# Exploring a nanobody interface with thiosulfate sulfurtransferase

The target is thiosulfate sulfurtransferase from Halalkalibacter wakoensis: MIGEKDIVIFDVRSPEEYKGEKILAKRGGHIPSAVNLEWNRVLEKEIPIYKPAEEIDLLLKKAGVTRDKRVVVYCHKAMRASHMYVTLRLMGFENLTVYEGSWIEWGNDPHTPVTNPS

The starting binder is a 123-residue nanobody: QVQLVESGGGLAKPGGSLRLSCVATGTIENIILRGWYRQAPGKDRELVAEINIYGYIFYADSVKGRFTISRDDAKNAVYLQMSDLKSEDTAVYYCNIMILIYERGGFGFYDYWGQGTRVTVSS

Here is the predicted structure of the unmutated complex.
Amino acid sequence: MIGEKDIVIFDVRSPEEYKGEKILAKRGGHIPSAVNLEWNRVLEKEIPIYKPAEEIDLLLKKAGVTRDKRVVVYCHKAMRASHMYVTLRLMGFENLTVYEGSWIEWGNDPHTPVTNPS
Amino acid sequence: QVQLVESGGGLAKPGGSLRLSCVATGTIENIILRGWYRQAPGKDRELVAEINIYGYIFYADSVKGRFTISRDDAKNAVYLQMSDLKSEDTAVYYCNIMILIYERGGFGFYDYWGQGTRVTVSS
């Protein structure tokens, strides 16, 4: 799955977690080839409601998340990922999966590959 | 607390029409999905139609072209216009909404259901 052109691995943790600046498992960073958009970027800042669909679509496209790809969503413990999964369903994405193990599993396994930009 | 009240059910002849209404009351924010389900005697509840916060609509194959779902955000309402009714449409129809609530420490998805409105289609 990592690096496949028709699959996008979608990390919905904070940019600091993604970059390895905030480390919440034995290792920091992200799954190789993963793109990042924090889960709550789809919400308005002052009140927790969804942004307009067009604005969310632009955020997703800018992050590299498009409907022609199989989208695999993860976060730290799958909670934030489930929110983004529902968001993507509301936006009409069909080929979706949550990696339930998320970073708590991947980052604590010494044998999985990691990208750590920090 | 959220309460859902359906209305508009009743008796119809084959080929007839009915319009179901559902109004949600209580402290309601962030309704992300609204839908109609039905349950015939001895059968499982099945999804009939749903409309989401962005206006995307799904219909079960058995009702496509005959039923139309719509919503009124100001009233927290969802409607089902049923046309060309068939005996197979006889069921109790349930309104459903899904609400997304944000709390300290996270969020939750909550389904709320109405008590149902009976639709009977018979010659």
């Amino acid at each position: 799955m990592i690096g496949e052109k028709d699959i996008v691995i979608f990390d919905v943790r904070s940019p600091e977690e993604y970059k390895g600046e905030k480390i919440l498992a034995k290792r920091g960073g992200h799954i190789p080839s993963a793109v990042n958009l924090e889960w709550n970027r789809v919400l308005e800042k002052e009140i927790p409601i969804y942004k307009p669909a067009e604005e969310i679509d632009l955020l997703l496209k800018k992050a590299g998340v498009t409907r022609d790809k199989r989208v695999v969503v993860y976060c730290h413990k799958a909670m934030r990922a489930s929110h983004m999964y529902v968001t993507l369903r509301l936006m009409g994405f069909e080929n979706l999966t949550v990696y339930e193990g998320s970073w708590i599993e991947w980052g604590n396994d010494p044998h999985t590959p990691v990208t750590n930009p920090s | 607390q959220v309460q859902l009240v359906e209305s508009g059910g009743g008796l119809a002849k084959p080929g007839g029409s009915l319009r179901l209404s559902c109004v949600a009351t209580g402290t309601i924010e962030n309704i992300i999905l609204r839908g109609w389900y039905r349950q015939a005697p001895g059968k499982d509840r099945e999804l009939v139609a749903e409309i989401n916060i962005y206006g995307y609509i799904f219909y079960a194959d058995s009702v496509k072209g005959r039923f139309t779902i719509s919503r009124d955000d100001a009233k927290n309402a969802v409607y089902l216009q049923m046309s060309d009714l068939k005996s197979e449409d006889t069921a109790v129809y349930y309104c459903n909404i899904m609400i997304l609530i944000y709390e300290r420490g996270g969020f939750g998805f909550y389904d709320y259901w109405g008590q149902g409105t009976r639709v009977t289609v018979s010659s």

Numbering runs sequentially along each chain, without an antibody scheme. The nanobody's CDR1 and CDR2 loops meet the target loop around Tyr50 and the helical residues Ala53, Leu90 and Met91. CDR3 reaches a neighboring target patch that includes Trp39, Leu43, His83 and Val86.

All structures and binding effects here are computed rather than measured. Each mutant is built from and compared with the current lead, initially the starting nanobody.

## Y54P and Y56E

Are Y54P and Y56E a gain-of-affinity pair?

Prediction: No, expected affinity falls sharply.

Both binder tyrosines rest against target Leu90 and Met91, and Tyr54 also hydrogen-bonds to the target's Lys51 backbone. Proline and glutamate probably cover this nonpolar patch poorly, though the mutant cannot be placed reliably.

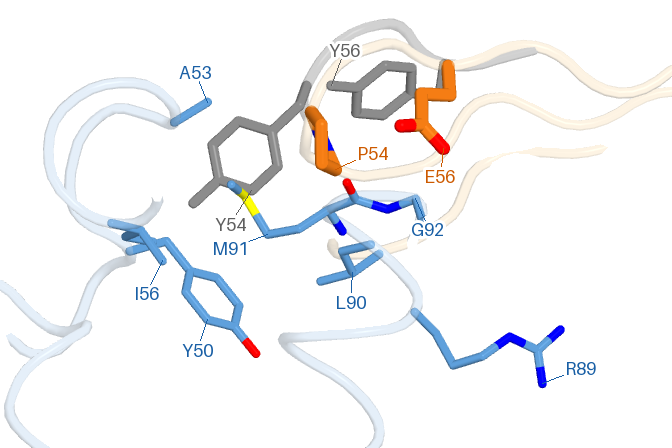
Y54P and Y56E overlaid on the earlier pose near target Ala53, Leu90 and Met91, with old side chains gray, new ones orange and target residues blue. Only one of the repeated predictions is pictured each time, with dashes for its possible hydrogen bonds; the text follows the consensus of the predictions, so the two can differ.

## F109Y

Would the F109Y mutant outcompete the current lead for the target?

Prediction: Plausibly not; they look evenly matched in the model.

Either ring contacts target Val86, and the added hydroxyl finds no hydrogen-bond partner on the target. Binder Phe107 picks up target Ser82 without evident benefit, so Phe109 stays.

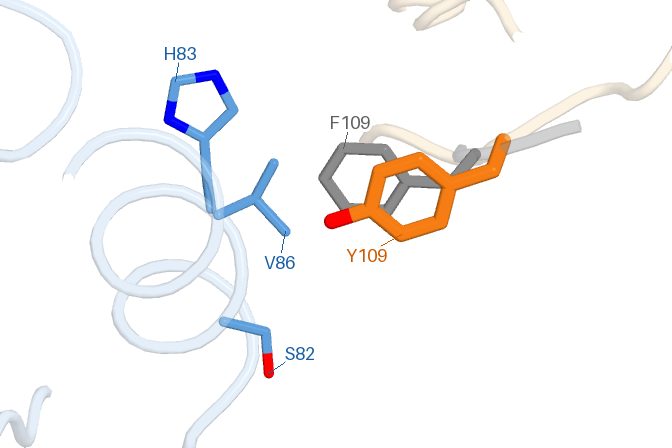
F109Y beside target Ser82, His83 and Val86.

## I32W

Is the I32W mutant a stronger binder than the current lead, or a weaker one?

Prediction: A much weaker one, as computed.

Binder Ile32 sits against target Tyr50 and Leu90. With tryptophan, no dependable binding arrangement emerges, suggesting that the indole is too bulky for this space.

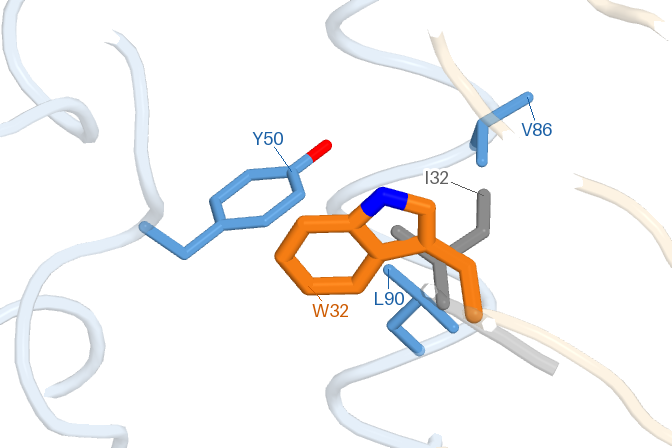
I32W with target Tyr50, Val86 and Leu90.

## E29L and I53L

Would you rate E29L with I53L as positive, negative or null for affinity?

Prediction: Positive, most likely, for modelled affinity.

Binder Glu29 has no stable partner, whereas Leu29 grazes target Ile47 and Ile49. Binder Leu53 keeps isoleucine's contact with target Tyr50 and adds Leu90. Either mutation could help by covering nonpolar surface, and both are carried forward.

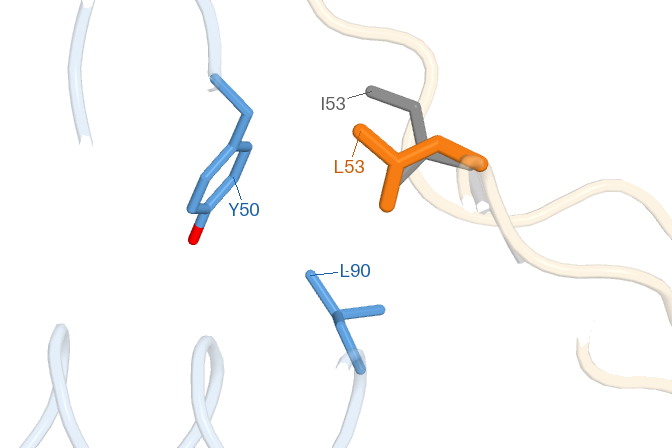
I53L beside target Tyr50 and Leu90.

## L29A and Y54N

Hypothetically, would L29A with Y54N make binding worse or better?

Prediction: Binding is expected to be far worse.

Alanine shortens a binder side chain that only just reaches the target. Asparagine removes the ring lying against target Ala53, Leu90 and Met91, plausibly the greater loss, although the mutant's placement is too uncertain to tell.

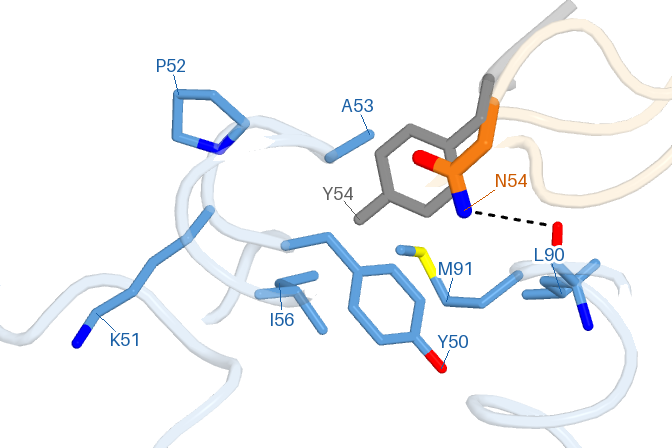
Y54N among target Lys51, Ala53, Leu90 and Met91.

## N30Q

Does N30Q improve binding, or is it a liability?

Prediction: It improves predicted binding.

Binder Asn30 hydrogen-bonds to the backbone of target Pro48. Glutamine, one methylene longer, bonds to the Tyr50 backbone instead, while binder Leu29 settles against target Ile47 and Ile49. The extra reach seems to seat CDR1 better, and Gln30 joins the current lead.

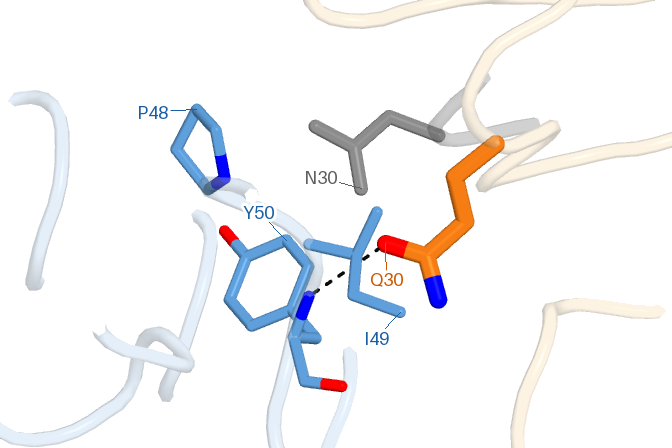
N30Q alongside target Pro48, Ile49 and Tyr50.

## Y54K and Y56T

Do Y54K and Y56T bring a gain in affinity?

Prediction: No, they greatly reduce computed affinity.

Binder Tyr54 and Tyr56 hydrogen-bond to the target backbone at Lys51 and Met91, respectively, and both bonds disappear. Lys54 forms a salt bridge with target Asp57 but lies near the like-charged Arg67, while binder Thr56 makes no lasting contact. The ion pair appears to be poor compensation.

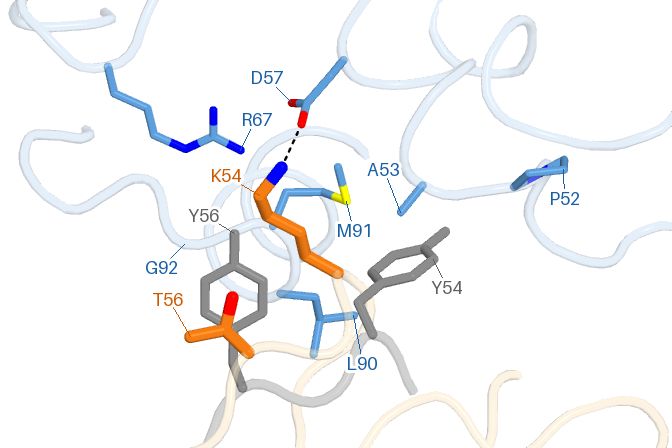
Y54K and Y56T with target Asp57, Arg67 and Met91.

## Y56I and Y102R

Would a mutant with Y56I and Y102R outcompete the current lead?

Prediction: No, it would be expected to lose.

Binder Ile56 cannot keep tyrosine's hydrogen bond to target Met91 and only brushes the surface. Binder Tyr102 contacts target Leu43 and Pro48 and hydrogen-bonds to His83, whereas arginine merely skims Pro48. Either loss could contribute.

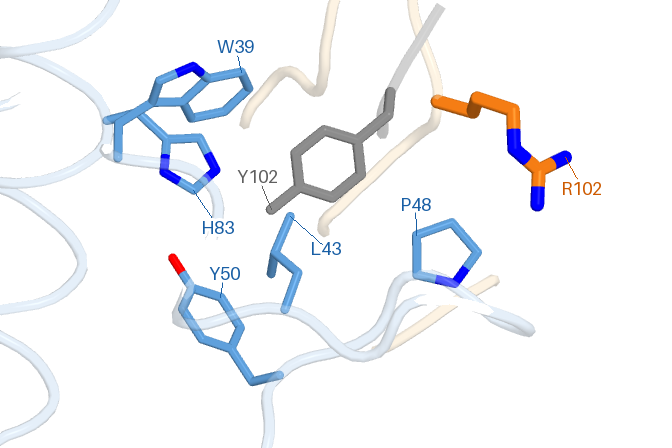
Y102R near target Leu43, Pro48 and His83.

## Q30G and Y54L

Which better describes the mutant with Q30G and Y54L: a stronger binder or a weaker one?

Prediction: A far weaker one in the model.

Neither replacement can make the side-chain hydrogen bonds that tie binder Gln30 and Tyr54 to the target backbone at Tyr50 and Lys51. Glycine may also loosen CDR1, but there is no trustworthy structure of the complex to check.

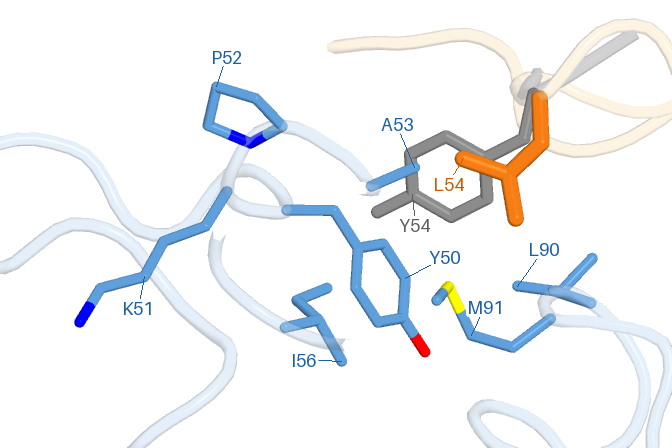
Y54L overlaid on the earlier pose near target Lys51, Ala53 and Met91.

## Y54F, Y56I and F107E

Are Y54F, Y56I and F107E together positive, negative or null for affinity?

Prediction: Most likely negative for computed affinity.

Binder Phe54 and Ile56 still touch target Met91, but both backbone hydrogen bonds go with the tyrosines. Binder Glu107 trades target Met79 for Trp39, putting charge beside an aromatic ring, and binder Tyr102 loses target His83. The cost cannot be assigned to one mutation.

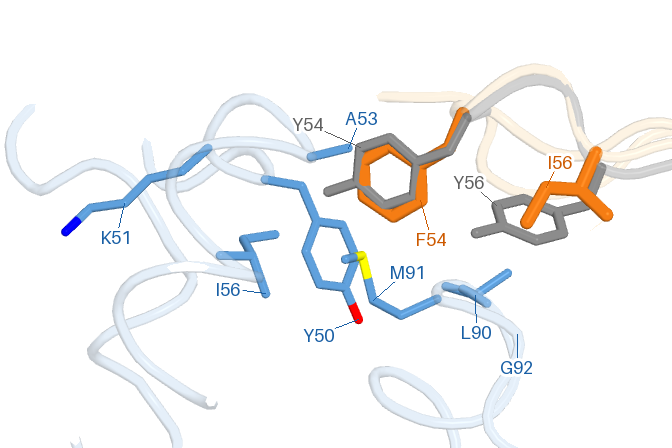
Y54F and Y56I with target Lys51, Ala53 and Met91.

## N52I

Would N52I make this nanobody worse or better at binding?

Prediction: Much worse, as modelled.

Binder Asn52 hydrogen-bonds to the backbone of target Leu90. Isoleucine keeps the contact but not the bond, and binder Tyr56 also loses its bond to target Met91. The small amide probably positions CDR2 in a way that hydrophobic packing cannot.

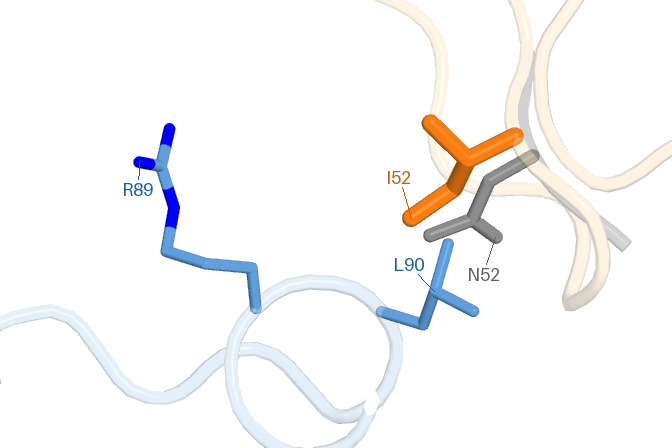
N52I beside target Arg89 and Leu90.

## N52E, L100I and F107S

Does combining N52E, L100I and F107S improve binding, or is it a liability?

Prediction: It is a severe liability for expected binding.

Glutamate replaces the amide bonded to target Leu90, isoleucine reshapes a side chain facing target Tyr50 and His83, and serine removes a ring beside target Met79. No convincing placement results, so the cause remains open.

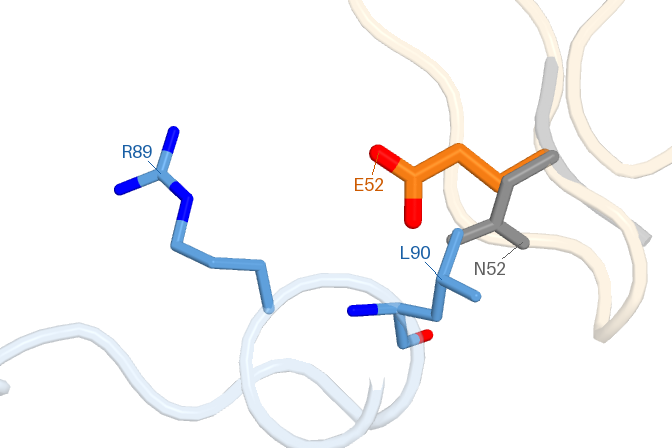
N52E overlaid on the earlier pose beside target Arg89 and Leu90.

## L29E, Y102R and F109L

Are L29E, Y102R and F109L a gain-of-affinity combination?

Prediction: No, modelled affinity drops steeply.

Binder Glu29 loses target Ile47 and Ile49. Binder Arg102 gains a hydrogen bond to the target's Glu46 backbone but gives up Leu43 and His83. Binder Leu109 still reaches target Val86, so the two charges on largely nonpolar surfaces are the likelier culprits.

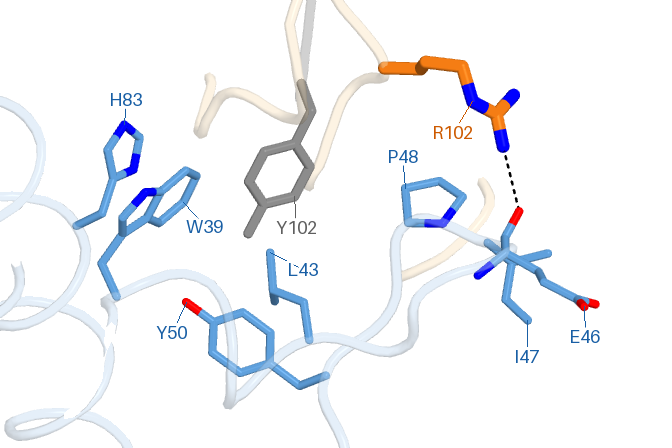
Y102R among target Leu43, Glu46, Pro48 and His83.

## I32L and L100F

Would a mutant with I32L and L100F outcompete the current lead?

Prediction: Yes, plausibly, going by its computed binding.

Binder Leu32 preserves the contacts with target Tyr50 and Leu90. Binder Phe100 keeps target His83 and swaps Tyr50 for Leu43, while binder Phe109 also gains His83. Added aromatic packing may outweigh the loss of binder Tyr102's hydrogen bond, though neither mutation is tested alone. Both are kept.

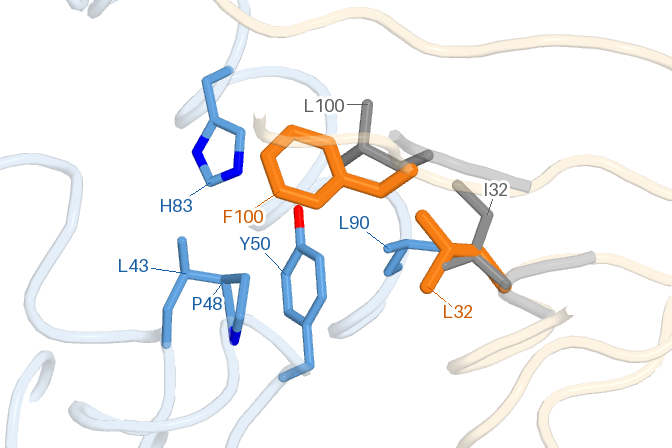
L100F and I32L with target Leu43, Tyr50, His83 and Leu90.

## L53I and F100I

Do L53I and F100I give a stronger binder or a weaker one?

Prediction: Neither; it is expected to bind about equally well.

Binder Ile53 retains target Tyr50 and Leu90. Binder Ile100 loses target Leu43 and scarcely reaches His83, but binder Tyr102 regains Leu43, perhaps compensating. The current lead is unchanged.

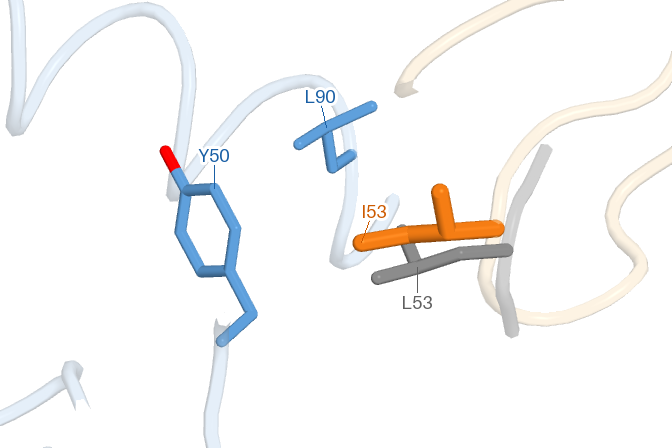
L53I beside target Tyr50 and Leu90.

## F100G, F107Y and F109P

How would you rate F100G, F107Y and F109P together: positive, negative or null?

Prediction: Most likely strongly negative for modelled affinity.

All three binder positions lose target His83, although Tyr107 gains target Arg80 and Pro109 keeps target Val86. Glycine and proline may also distort CDR3. The effects extend to CDR2, where binder Tyr56 loses its hydrogen bond.

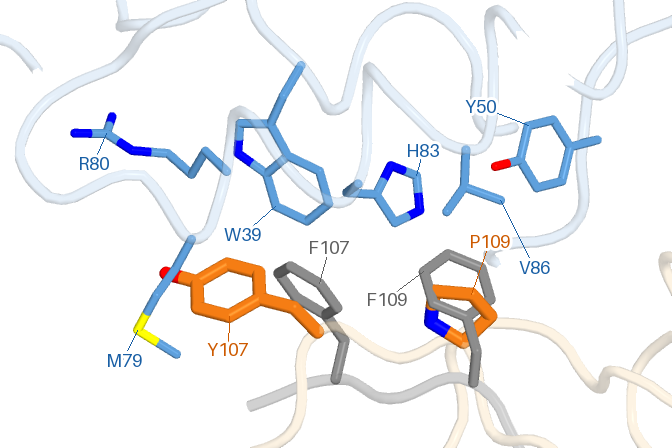
F107Y and F109P near target Trp39, Arg80, His83 and Val86.

## Y56R, I99M and F109L

Hypothetically, would Y56R, I99M and F109L make binding worse or better?

Prediction: Better, as computed.

Binder Arg56 keeps only target Gly92, binder Leu109 just grazes target Val86, and binder Met99, like isoleucine, has no consistent target contact. Elsewhere, binder Leu29 gains target Pro48 and Ile49, and binder Phe100 trades target Leu43 for Tyr50. These contacts do not clearly explain the gain. All three mutations are kept.

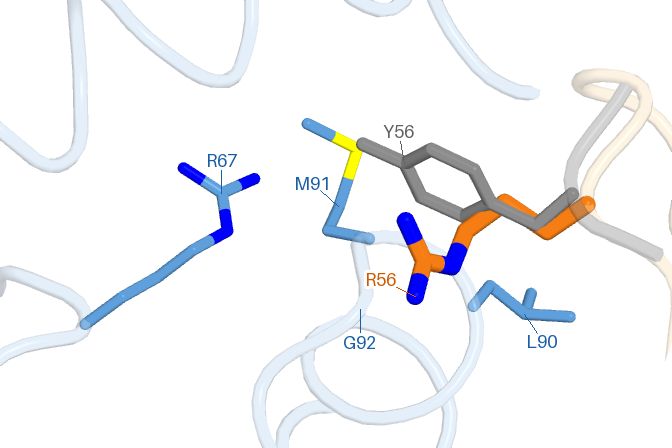
Y56R near target Arg67, Met91 and Gly92.

## What the target wants from a binder

The best design carries E29L, N30Q, I32L, I53L, Y56R, I99M, L100F and F109L. It is predicted to bind far better than the start, through a confidently modelled interface.

Its sequence is: QVQLVESGGGLAKPGGSLRLSCVATGTILQILLRGWYRQAPGKDRELVAEINLYGRIFYADSVKGRFTISRDDAKNAVYLQMSDLKSEDTAVYYCNIMMFIYERGGFGLYDYWGQGTRVTVSS

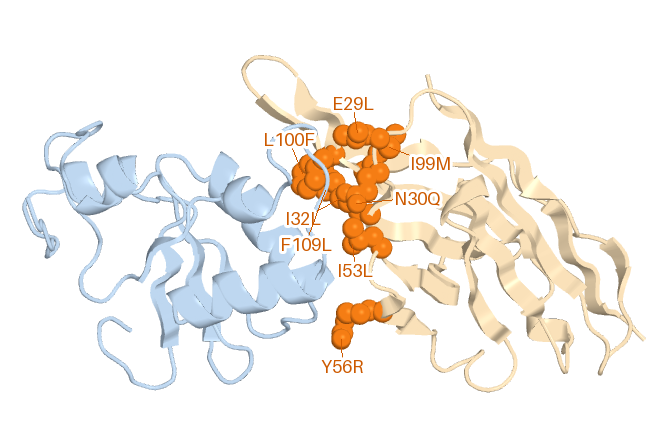
The final complex, with the target pale blue, the binder pale orange and side chains that differ from the start as orange spheres.

The predictions favor hydrophobic packing anchored by hydrogen bonds to the target backbone. Binder Gln30, Asn52 and Tyr54 supply those bonds, to target Tyr50, Leu90 and Lys51, respectively. Single mutations support the first two, while every mutant lacking Tyr54 fares worse but carries other changes too.

Around these anchors, they favor medium aliphatic side chains: binder Leu29 on target Ile47 and Ile49, and binder Leu32 and Leu53 on target Tyr50 and Leu90. In CDR3, the rings of Phe100, Tyr102 and Phe107 gather around target His83. Binder positions 56, 100 and 109 can do without a ring in some combinations.

The predictions argue against tryptophan at binder position 32 and against replacing Asn52. They also disfavor combinations that put charge at binder positions 29, 54, 102 or 107, or glycine and proline at CDR3 contact positions.